The target is YukD from Acetatifactor, and the binder is a 126-residue nanobody (VHH).

Target sequence: MAANKAIITLNLVSMGISHDLEVPLDISANELCAALFQRYMPDRDSDVQQYYLKSERPIALLRGERTLREYGLRDGSVINITR

Starting nanobody: QVQLVESGGGLVQAGGSLRLSCAVSGRTSDTKAVGWFRQAPGKEREFVAGIGSFLDATYVADSAKGRFTISRDNAKNSVYLQMDSLKPEDTALYYCAADVRYIDGGDFDPSVFDYWGQGTQVTVSS

Numbering runs sequentially along each chain, not by an antibody scheme. The site on the target combines a strand (Leu21 to Pro24), a loop (Asp26 to Ser28), a helical stretch (Asn30 to Tyr40) and nearby Glu65. It offers hydrophobic side chains such as Val23, Ile27, Leu32 and Ala35 alongside acidic ones such as Glu31. The nanobody meets it with its CDR2 and CDR3 loops.

All structures and binding effects described here come from computational prediction, not from experiment. Each round makes replacements in the template, the best nanobody so far.

Q: Round 1 makes G52K in CDR2, where Gly52 has no steady contact with the target. How does it compare with the starting template?

A: It outperforms the template in silico and is carried forward. Lys52 lies against target Glu31 and forms a salt bridge with it, while binder Phe54 loses its contact with target Leu36. Pairing opposite charges probably accounts for the gain.

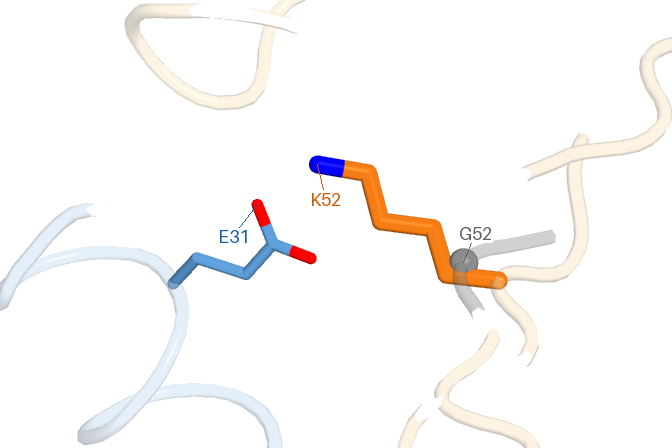
G52K beside target Glu31, with the old residue in gray, the new one in orange and the target in blue. Only one of the repeated predictions is pictured each time, with dashes for its possible hydrogen bonds; the text goes by what most predictions agree on, which may be fewer bonds.

Q: Round 2 makes Y102T in CDR3. Tyr102 rests against target Asp26 and Ile27 and hydrogen-bonds to the backbone of Ser28. What follows?

A: The variant underperforms in silico by a wide margin, and no reliable pose emerges. Threonine keeps a hydroxyl but is probably too short to reach that backbone or cover the loop as the ring does.

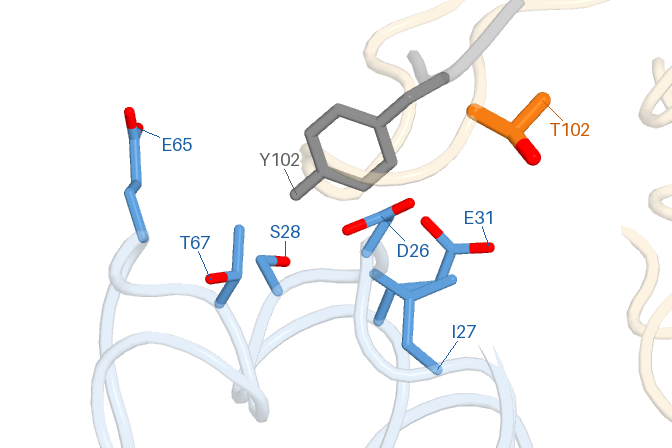
Y102T laid onto the template's pose, near target Asp26, Ile27 and Ser28.

Q: Round 3 makes F54A/D56E/Y59L in CDR2. Phe54 nestles among target Val23, Pro24, Ile27, Leu32 and Ala35. Asp56 grazes target Gln38, and Tyr59 grazes target Glu31 and Ala34. How does the trio fare?

A: It greatly underperforms in silico and cannot be placed with confidence. Removing the ring from the hydrophobic patch is a plausible cause, but the replacements are not tested separately.

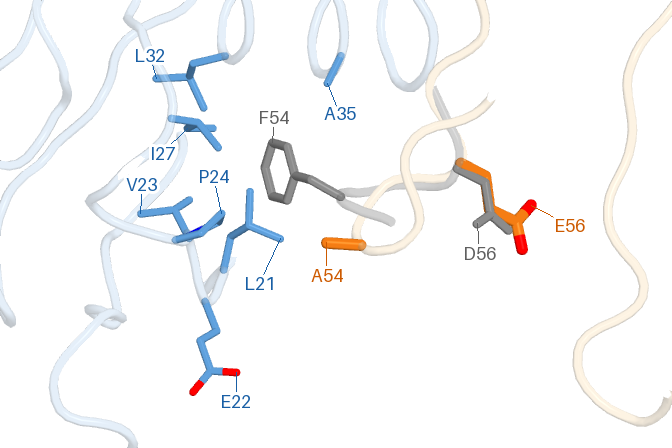
F54A/D56E laid onto the template's pose, with target Val23, Pro24, Ile27 and Leu32.

Q: Round 4 makes I103Y in CDR3, where Ile103 only brushes target Glu31. What is the effect?

A: The variant ties with the template in silico and is not kept. Tyr103 finds no lasting target contact, which suggests that the ring adds little here.

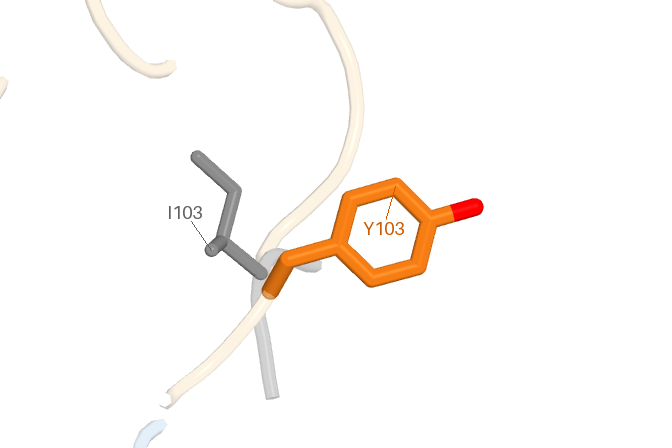
I103Y, with no target residue close enough to draw.

Q: Round 5 makes L55I in CDR2. Leu55 leans on Ala35, Leu36 and Arg39 of the target's helix. How does its isomer do?

A: In silico it underperforms heavily, yielding no trustworthy complex. Isoleucine is similarly hydrophobic but branches closer to the backbone, so the fit against the helix, or the loop's own conformation, may depend on leucine's shape.

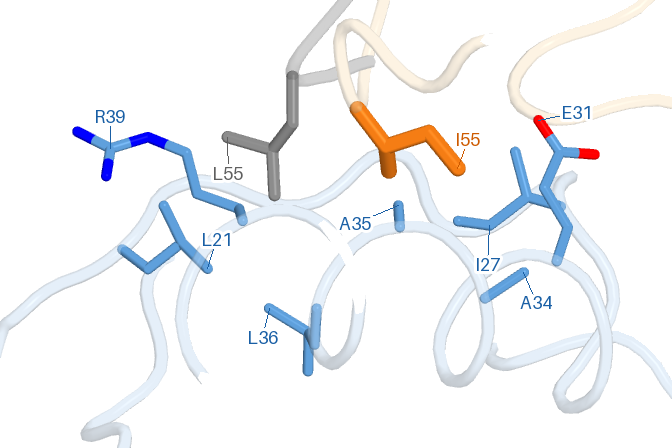
L55I laid onto the template's pose, near target Ala35, Leu36 and Arg39.

Q: Round 6 makes F54M, at the residue covering target Val23, Pro24, Ile27, Leu32 and Ala35. What happens?

A: Methionine underperforms sharply in silico, leaving the pose uncertain. A flexible chain probably cannot fill this patch the way a flat, rigid ring does.

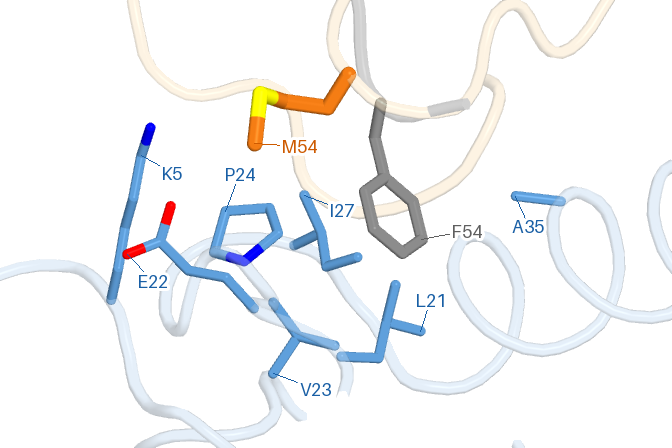
F54M laid onto the template's pose, near target Val23, Pro24 and Ile27.

Q: Round 7 makes F54T/Y59F/Y102R. Phe54 sits on the hydrophobic patch, Tyr59 skims target Glu31 and Ala34, and Tyr102 holds the target loop from Asp26 to Ser28. What is the result?

A: The combination underperforms severely in silico, with no dependable placement. Losing the rings at 54 and 102 is a likely reason, in line with earlier rounds, though each replacement's share is unknown.

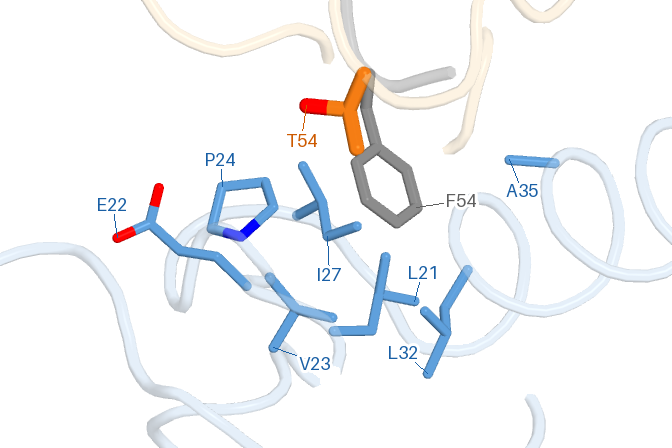
F54T laid onto the template's pose, near target Val23, Ile27 and Leu32.

Q: Round 8 makes G105N in CDR3, where Gly105 has no consistent target contact. How does it compare?

A: The two designs are about level in silico, so the template stays. Asn105 hydrogen-bonds to target Ser28 and touches Asn30. These contacts may only repay the cost of taking polar groups out of water.

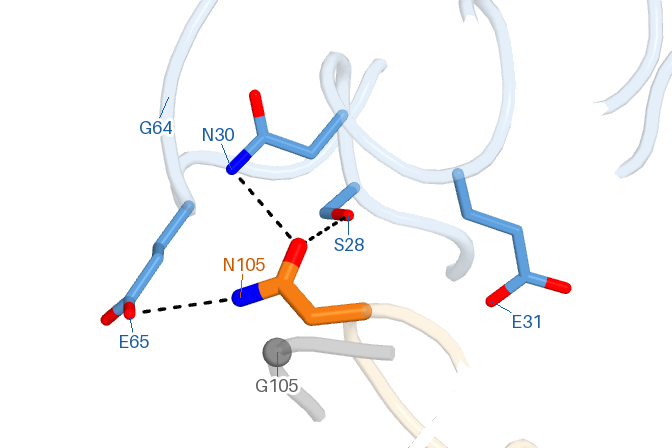
G105N near target Ser28, Asn30 and Glu31.

Q: Round 9 makes K52Y. Lys52 lies along target Glu31 and forms a salt bridge with it. How does tyrosine fare?

A: It underperforms lysine in silico by a large margin, and its contacts cannot be read reliably. The charge pair is necessarily lost, and a bulky ring may also crowd a position that accepts glycine or a slender lysine.

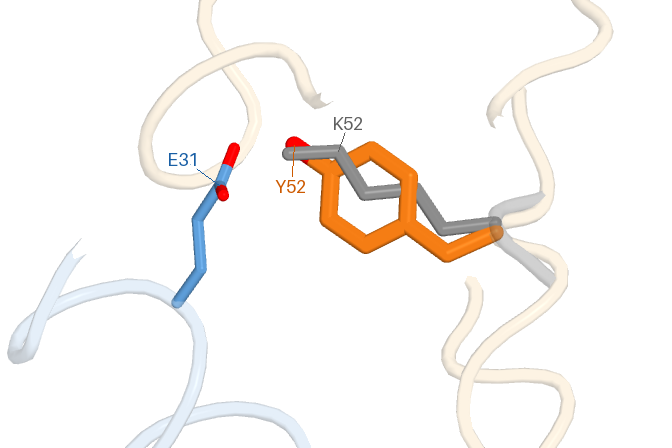
K52Y beside target Glu31.

Q: Round 10 makes D56V in CDR2, where Asp56 makes only glancing contact with target Gln38. What follows?

A: The variant strongly underperforms in silico and has no convincing pose. So faint a contact does not explain this. Aspartate may support a turn in CDR2 that branched valine disfavors.

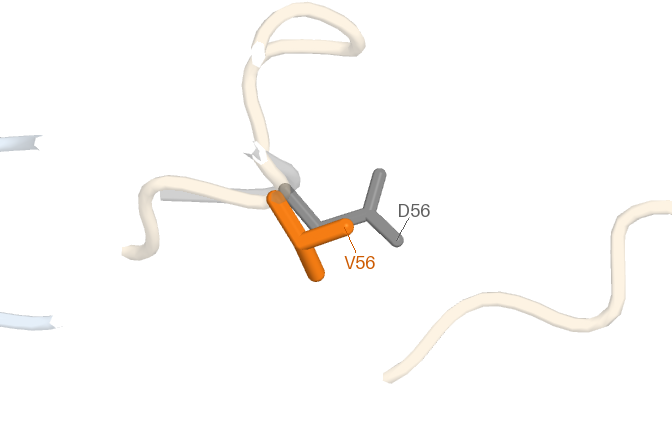
D56V laid onto the template's pose, with no target residue close enough to draw.

Q: Round 11 makes T31I/I103Y/D107N. The binder's Thr31 in CDR1 and Asp107 in CDR3 have no steady target contact, and Ile103 brushes target Glu31. How does this set do?

A: It outperforms the template in silico, and all three replacements are carried forward with G52K. Tyr103 now rests on target Asp26, while the binder's Ile31 and Asn107 make no steady contact. Since I103Y alone ties in round 4, the gain seems to need at least one of the others, with or without the tyrosine.

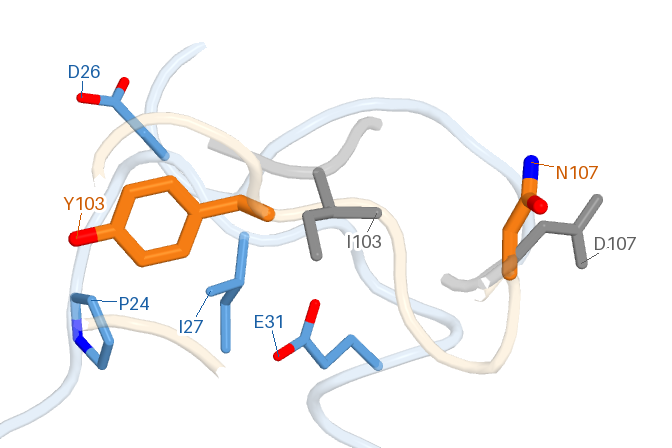
I103Y/D107N with target Pro24, Asp26, Ile27 and Glu31.

Q: Round 12 makes F54Y/Y59N/G105R. Phe54 occupies the hydrophobic patch, Tyr59 grazes target Ala34, and Gly105 grazes target Ser28 and Glu31. What is the outcome?

A: In silico the variant underperforms greatly, without a credible pose. A hydroxyl at 54 may be hard to bury among nonpolar groups, but either of the other replacements could be responsible.

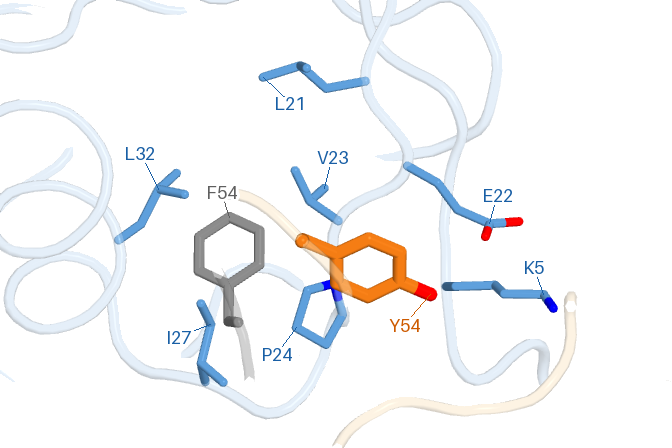
F54Y near target Val23, Pro24, Ile27 and Leu32.

Q: Round 13 makes L55I/A57L/T58L in CDR2. Leu55 contacts target Ala35, Leu36 and Arg39, Ala57 meets target Ala35, and Thr58 makes a backbone hydrogen bond to target Gln38. What happens?

A: This set underperforms by a long way in silico, and its placement is unresolved. L55I could suffice, judging by round 5, so little can be concluded about leucine at 57 or 58.

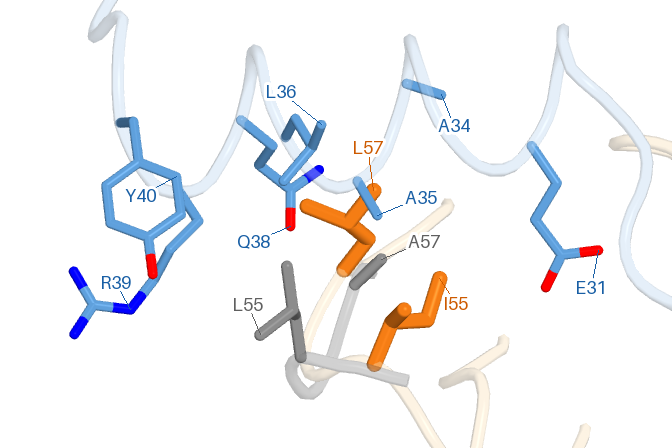
L55I/A57L laid onto the template's pose, near target Ala35, Leu36, Gln38 and Arg39.

Q: Round 14 makes V100L in CDR3, where Val100 has no stable contact with the target. How does it fare?

A: It roughly matches the template in silico and is not adopted. Leu100 makes no stable contact either, so the interface probably feels little of the change.

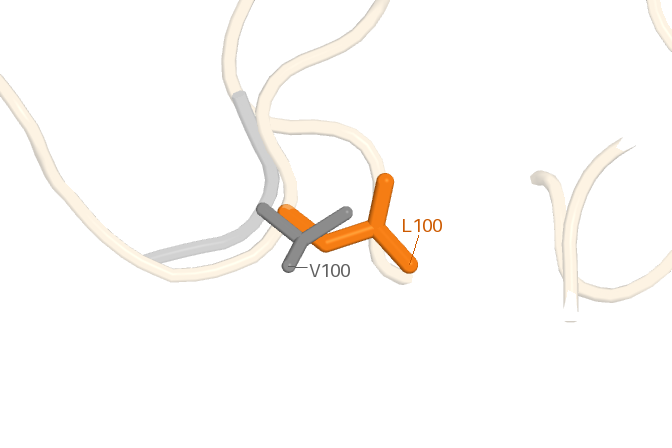
V100L, with no target residue close enough to draw.

Q: Round 15 makes L55I alone, now on the template from round 11. Leu55 still lies against target Ala35, Leu36 and Arg39. What is the result here?

A: Isoleucine again underperforms heavily in silico, with no reliable pose. The same result on two templates strengthens the inference that side-chain shape matters at 55.

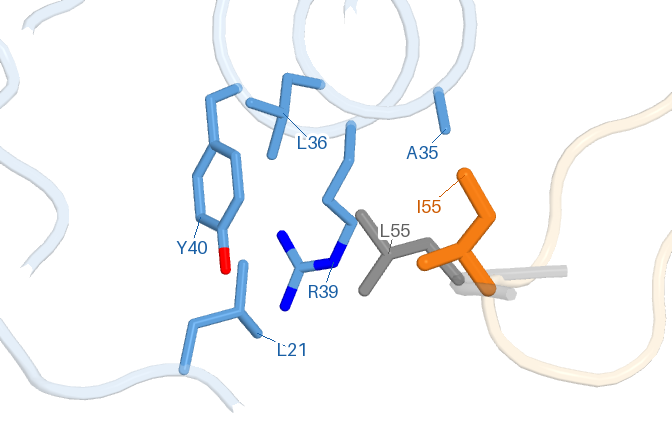
L55I laid onto the template's pose, near target Ala35, Leu36, Arg39 and Tyr40.

Q: Round 16 makes D99A in CDR3, where Asp99 has no steady target contact. How does it compare?

A: The variant outperforms the template in silico and replaces it. Ala99 makes no steady contact itself, but binder Asp104 gains a hydrogen bond to target Ser28, also seen in the starting design, and comes close to the like charge of target Glu31. The effect is probably indirect, through a shift in CDR3 or less negative charge facing an acidic site.

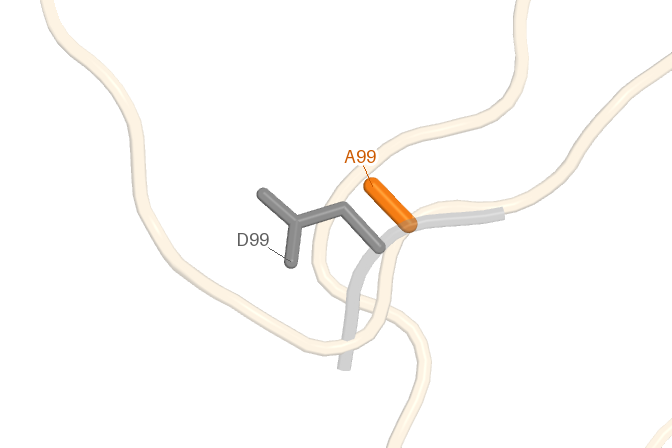
D99A, with no target residue close enough to draw.

The best design overall is that of round 16, carrying T31I/G52K/D99A/I103Y/D107N. It far outperforms the starting nanobody in silico, although its interface is predicted with only moderate confidence.

Its sequence: QVQLVESGGGLVQAGGSLRLSCAVSGRTSDIKAVGWFRQAPGKEREFVAGIKSFLDATYVADSAKGRFTISRDNAKNSVYLQMDSLKPEDTALYYCAAAVRYYDGGNFDPSVFDYWGQGTQVTVSS

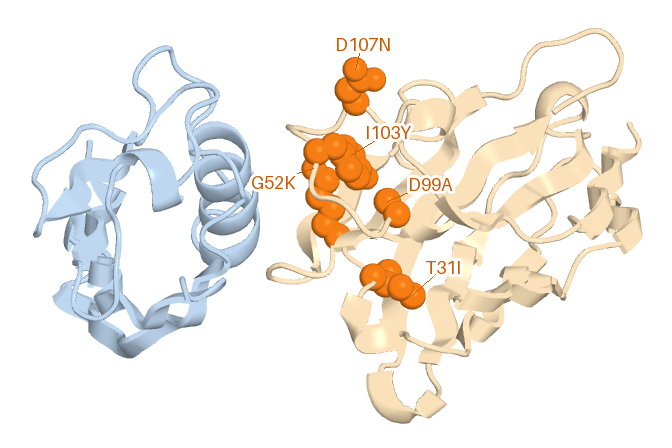
The whole final complex, with the target in pale blue, the binder in pale orange and side chains that differ from the start as orange spheres.

For this target, the predictions favor closely fitted hydrophobic contacts with polar partners around them. The binder's Phe54 supplies a nonpolar ring for the patch around target Val23, Ile27 and Leu32. Leu55 fits against target Ala35 and Leu36, Tyr102 spreads a large aromatic side chain over target Pro24, Asp26 and Ile27, and Lys52 offers a positive charge to target Glu31. Around these, the binder's small Ala57 meets target Ala35, and hydrogen bonds link Thr58 to target Gln38, Asp104 to target Ser28 and Asn30, and Gly105 to target Glu31.

The predictions also favor alanine over aspartate at binder position 99, and T31I/I103Y/D107N as a group. They disfavor tyrosine at 52, methionine at 54, isoleucine at 55, valine at 56 and threonine at 102, as well as every tested combination that replaces Phe54. Even conservative-looking swaps at the central hydrophobic positions are predicted to be costly.